A nanobody against the strand face of an acyl dehydratase

The chemical problem at this site was how to grip a surface that is neither plainly greasy nor plainly polar. The target, an acyl dehydratase from Burkholderiaceae, presented mostly β-strands, on which threonines and aliphatic residues lay among charged side chains. A binder had to cover the nonpolar parts while finding partners for any polar groups it buried. Every structure and outcome here reflects how a computer model saw the interface, and none was measured at the bench.

Target sequence: MGKIVSVGETFSATHSFTPESIRHFATLASDHNPLHHDADYAADSRFGGLIASGTQQMSYLASLLATHYAKTAQPLGLEFDMKLKKAVHAGDDIRVAWTVTSATWKDKLGGDIVTLDGLATNQRGEPVIAATAKILVCPRAA

Starting nanobody (VHH) sequence: DVQLVESGGGLVQPGGSLRLSCAASESIISVYIIAWYRQGPGEQRELVAVIYGDGDTEYADSVKGRFTISRDNAKNMVYLLMSNLRPEDTAVYYCNRPAFGPWGQGTQVTVSS

Residues are numbered sequentially along each chain, not by an antibody scheme. Each variant was built on the best design so far, called the template, and compared with it.

The first swap, Y32E, changed a CDR1 tyrosine that rested against target Thr101. It was computed to be strongly unfavorable. The variant could not be placed on the target with confidence. A glutamate probably could not replace the broad packing surface of the ring, and it may have brought negative charge too near target Asp117.

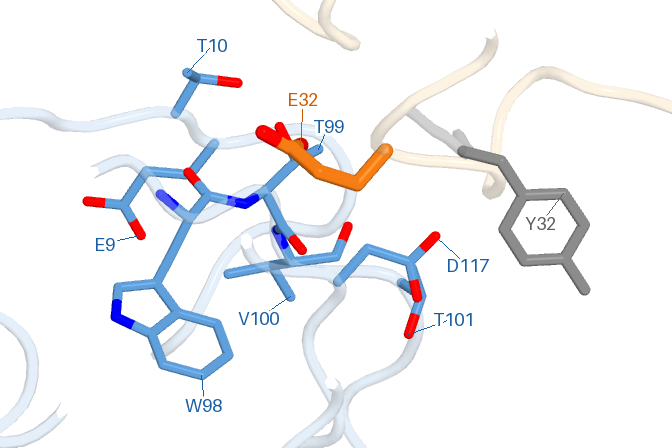
Y32E laid onto the template's pose near target Thr99, Thr101 and Asp117, with the old side chain gray, the new one orange and target residues blue. Here and below, any dashes link polar atoms that lie close in one sampled model; only those that persist from model to model count as bonds in the text.

In CDR2, G53V gave a side chain to a glycine whose backbone hydrogen-bonded to target Thr99. This was computed to be highly unfavorable, and no reliable binding pose emerged. Glycine lets a loop approach a strand closely and adopt angles that other residues resist, and a branched valine likely interfered with one or both.

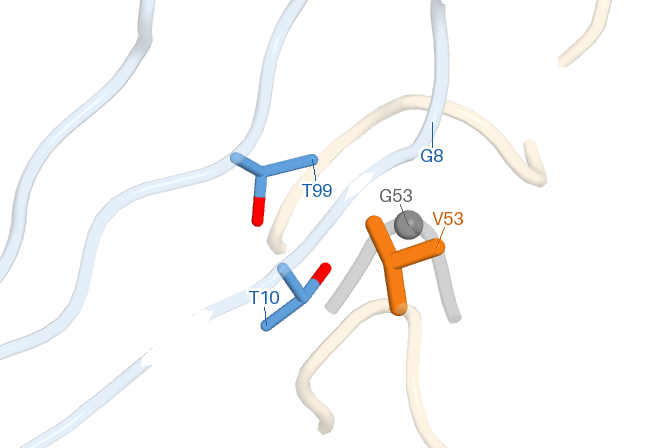
G53V beside target Gly8, Thr10 and Thr99.

V31I lengthened a CDR1 side chain that lay against target Val7 and Thr101. The swap was computed to be very unfavorable. Isoleucine touched the same residues, but in CDR2 the binder's Glu58 lost its packing on target Thr121. The extra bulk may have shifted the whole binder, although the local contacts did not explain so large a penalty.

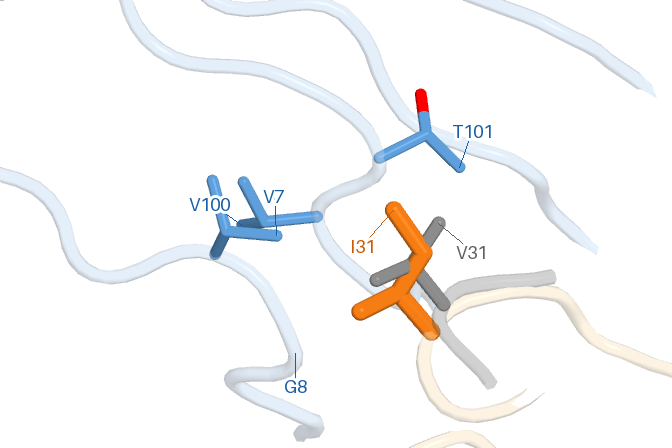
V31I with target Val7, Gly8, Val100 and Thr101.

G101D put an aspartate in CDR3, in place of a binder glycine that had no consistent contact with the target. It was computed to be favorable, and this variant became the template. The new Asp101 only grazed target Lys83. Attraction between opposite charges may have helped, as may a less flexible loop, but so slight a contact left the cause uncertain.

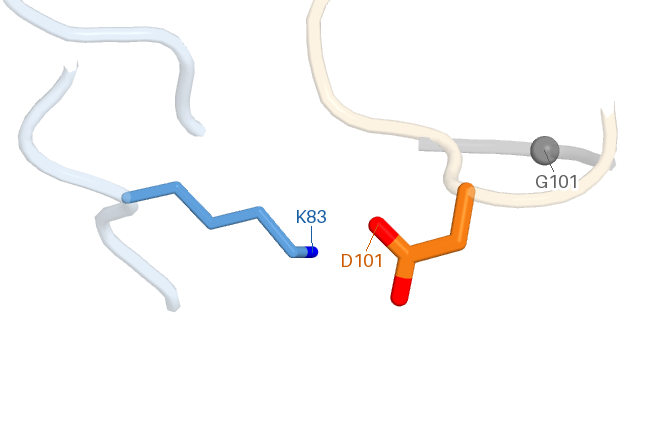
G101D near target Lys83, with the old binder laid onto the new pose.

V31A trimmed the binder's Val31, which in this template touched target Val7. The change was computed to be favorable and was carried forward alongside G101D. Ala31 lay against target Thr101 instead. Taken with the isoleucine result, this suggested that a small side chain let CDR1 settle more comfortably against the strands.

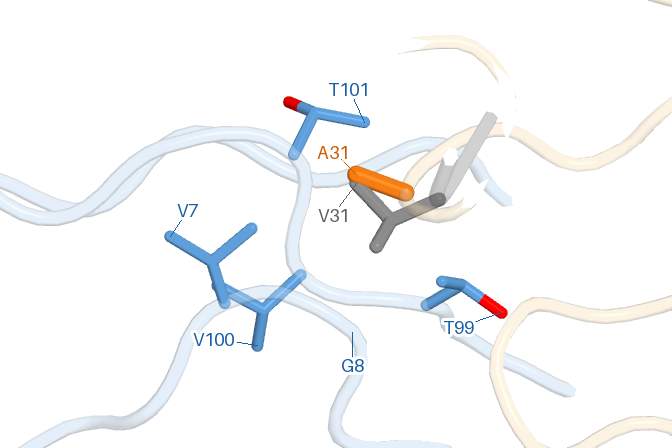
V31A among target Val7, Gly8, Thr99, Val100 and Thr101.

G53K placed a lysine at the CDR2 glycine, whose backbone now hydrogen-bonded to both Thr10 and Thr99 of the target. The outcome was computed to be strongly unfavorable, with no dependable docking arrangement. Lysine and valine differ in charge and shape, so their shared result pointed to a need for glycine's compactness or backbone freedom.

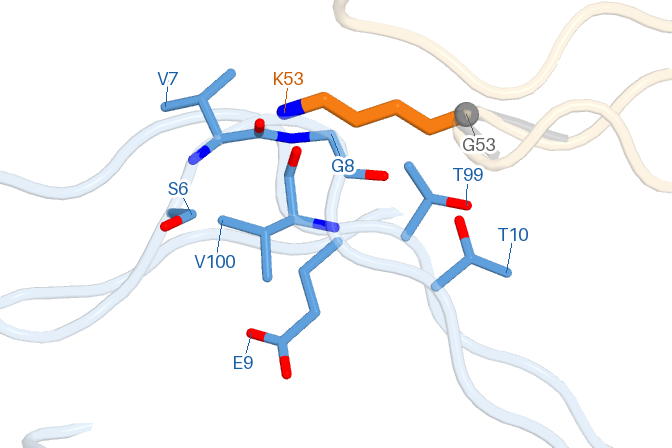
G53K laid onto the template's pose near target Gly8, Glu9, Thr10 and Thr99.

A31Y exchanged the binder's small Ala31, in contact with target Thr101, for an aromatic ring. This was computed to be unfavorable. Tyrosine reached target Val7 and gave up Thr101. Alanine thus remained the preferred residue, probably because it fitted more easily, though size alone could not explain why tyrosine cost less than isoleucine had in the earlier template.

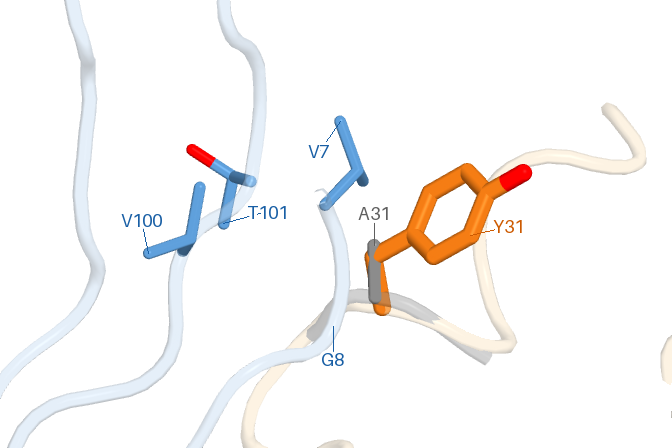
A31Y with target Val7, Gly8, Val100 and Thr101.

Y52F removed the hydroxyl from a CDR2 tyrosine that covered target Thr10, Ala97 and Leu119 and hydrogen-bonded to target Arg95. Small as it was, the swap was computed to be highly unfavorable. Phenylalanine kept the ring's packing but lost the hydrogen bond, and the binder's Ala31 also came away from target Thr101. The hydroxyl appeared to help fix the binder's position through Arg95.

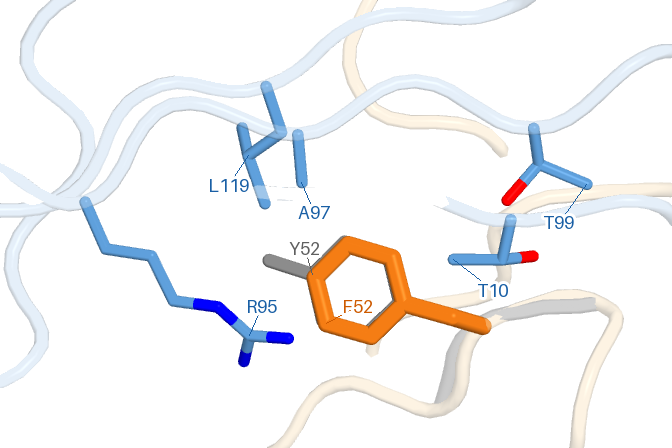
Y52F surrounded by target Thr10, Arg95, Ala97, Thr99 and Leu119.

With Y32D, an aspartate replaced the CDR1 tyrosine that still leaned on target Thr101. The result was computed to be very unfavorable, and the binder's placement became uncertain. Long and short acids had now fared alike here. Since both removed the ring and added a charge, they did not show which change mattered more.

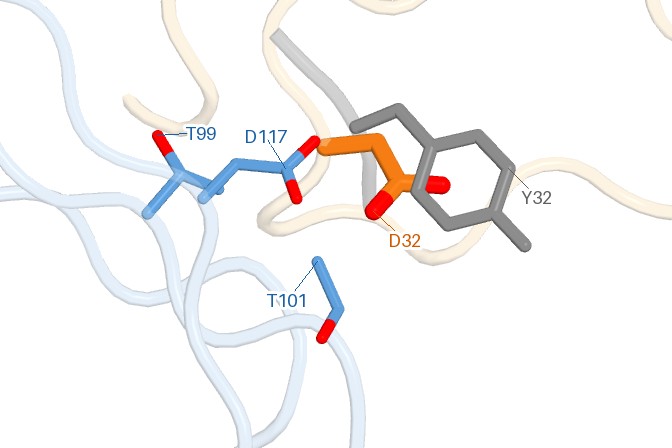
Y32D laid onto the template's pose beside target Thr99, Thr101 and Asp117.

Y52I substituted a branched aliphatic side chain for the tyrosine that met target Thr10, Arg95, Ala97 and Leu119. It was computed to be strongly unfavorable. Unlike the phenylalanine variant, this one yielded no trustworthy complex. The comparison suggested that the flat ring helped seat the binder, while the hydroxyl, missing from both variants, was needed as well.

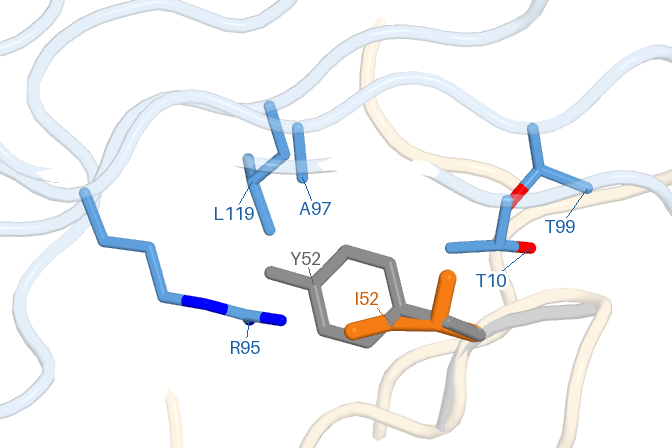
Y52I laid onto the template's pose among target Thr10, Arg95, Ala97, Thr99 and Leu119.

In CDR3, A99P altered an alanine that lay on target Ala130 and Ala131 and made a backbone hydrogen bond to target Lys83. Proline was computed to be highly unfavorable, leaving no well-defined pose. Its ring restricts the backbone, and following the binder's Pro98 it may have bent the loop out of the shape those contacts required.

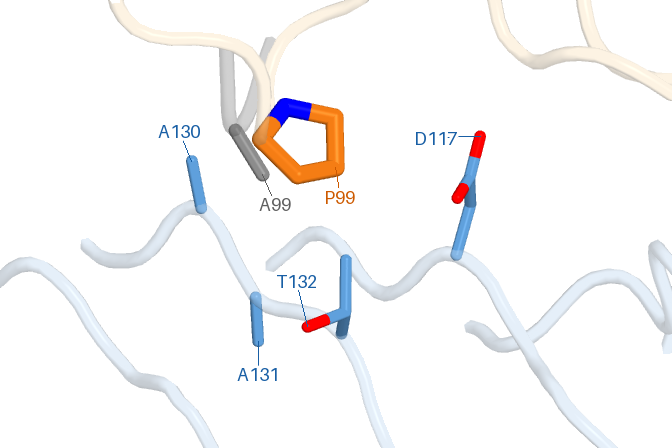
A99P near target Asp117, Ala130, Ala131 and Thr132.

E58I replaced a CDR2 glutamate that formed a salt bridge with target Arg95, hydrogen-bonded to target Thr121 and packed against both. This swap was computed to be very unfavorable. Isoleucine still touched both residues but could make neither polar interaction. The carboxylate therefore seemed to be the valuable part, and nonpolar contact did not compensate for it.

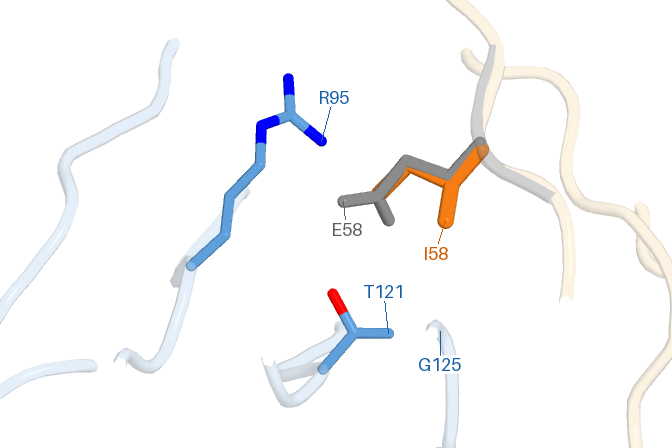
E58I with target Arg95, Thr121 and Gly125.

I33D changed a CDR1 isoleucine that lay across target Thr99, Asp117, Gly118 and Leu119, with its backbone hydrogen-bonded to Asp117. The variant was computed to be strongly unfavorable and had no credible bound position. Aspartate probably gave up hydrophobic packing in the middle of the site while forcing a carboxylate against the target's own Asp117.

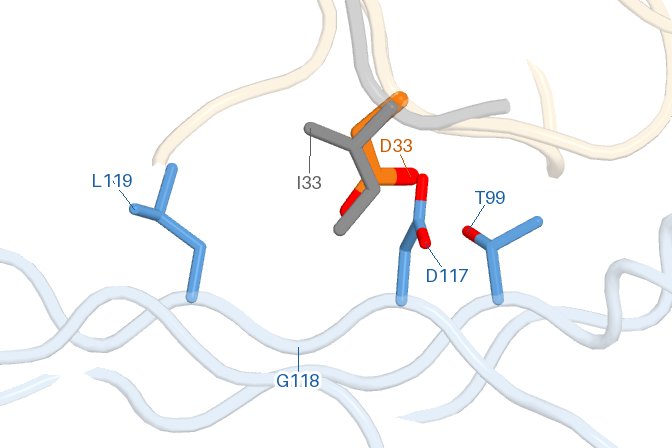
I33D laid onto the template's pose over target Thr99, Asp117, Gly118 and Leu119.

R97T shortened and neutralized the CDR3 arginine that formed a salt bridge with target Asp117. The effect was computed to be highly unfavorable, and the binder's orientation could not be settled. Threonine has neither the reach nor the charge of arginine, so it likely left Asp117 covered without a counter-charge.

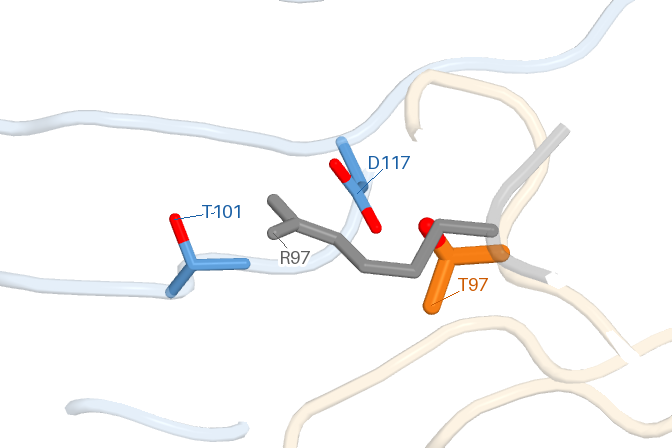
R97T laid out beside target Thr101 and Asp117.

F100L traded a CDR3 phenylalanine resting on target Thr132 for leucine. It was computed to be roughly neutral, and the template was kept. Leucine made no persistent target contact, and the binder's Ala99 lost touch with target Ala130. These contacts apparently contributed little.

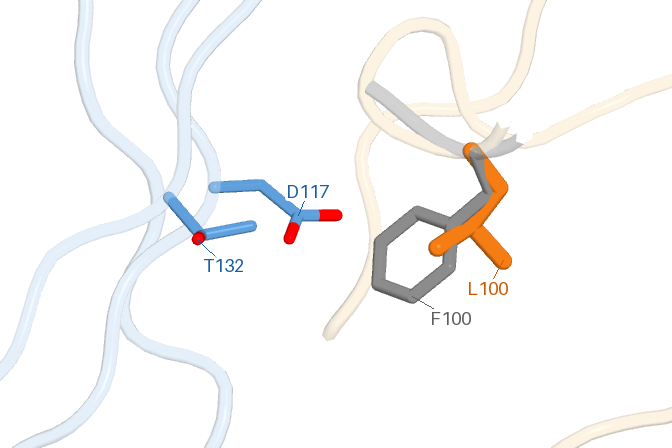
F100L near target Asp117 and Thr132.

The best design overall was V31A+G101D. Its predicted interface was confident, and the pair of swaps was computed to be strongly favorable relative to the start.

Final nanobody sequence: DVQLVESGGGLVQPGGSLRLSCAASESIISAYIIAWYRQGPGEQRELVAVIYGDGDTEYADSVKGRFTISRDNAKNMVYLLMSNLRPEDTAVYYCNRPAFDPWGQGTQVTVSS

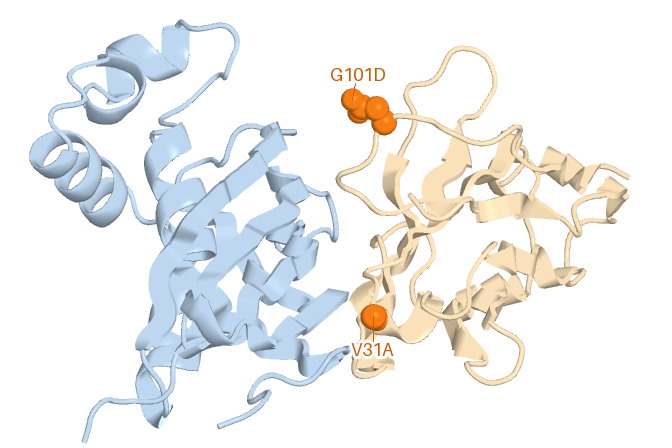
The whole final complex, with the target pale blue, the binder pale orange and the side chains that differ from the start as orange spheres.

The predictions favored a binder that combined close packing on the strands with specific partners for the target's charges. On the binder, position 33 called for a hydrophobe such as isoleucine over target Thr99 and Leu119, and position 97 for arginine to pair with target Asp117. Target Arg95 was best served by the binder's Tyr52, with ring and hydroxyl intact, and by Glu58, which also engaged target Thr121. The binder's Asp56 formed a further salt bridge to Arg95 but was never varied. Tyrosine at binder position 32 and alanine at 31 suited target Thr101, glycine at 53 kept backbone contact with the strands, and alanine at 99 fitted against target Ala130 and Ala131. Aspartate at binder position 101 helped near target Lys83, while position 100 tolerated leucine as well as phenylalanine.

The changes the predictions argued against were acids at binder positions 32 and 33, larger residues at 31, side chains at 53, proline at 99, and any swap that removed a polar partner of target Arg95 or Asp117, even where the packing was preserved.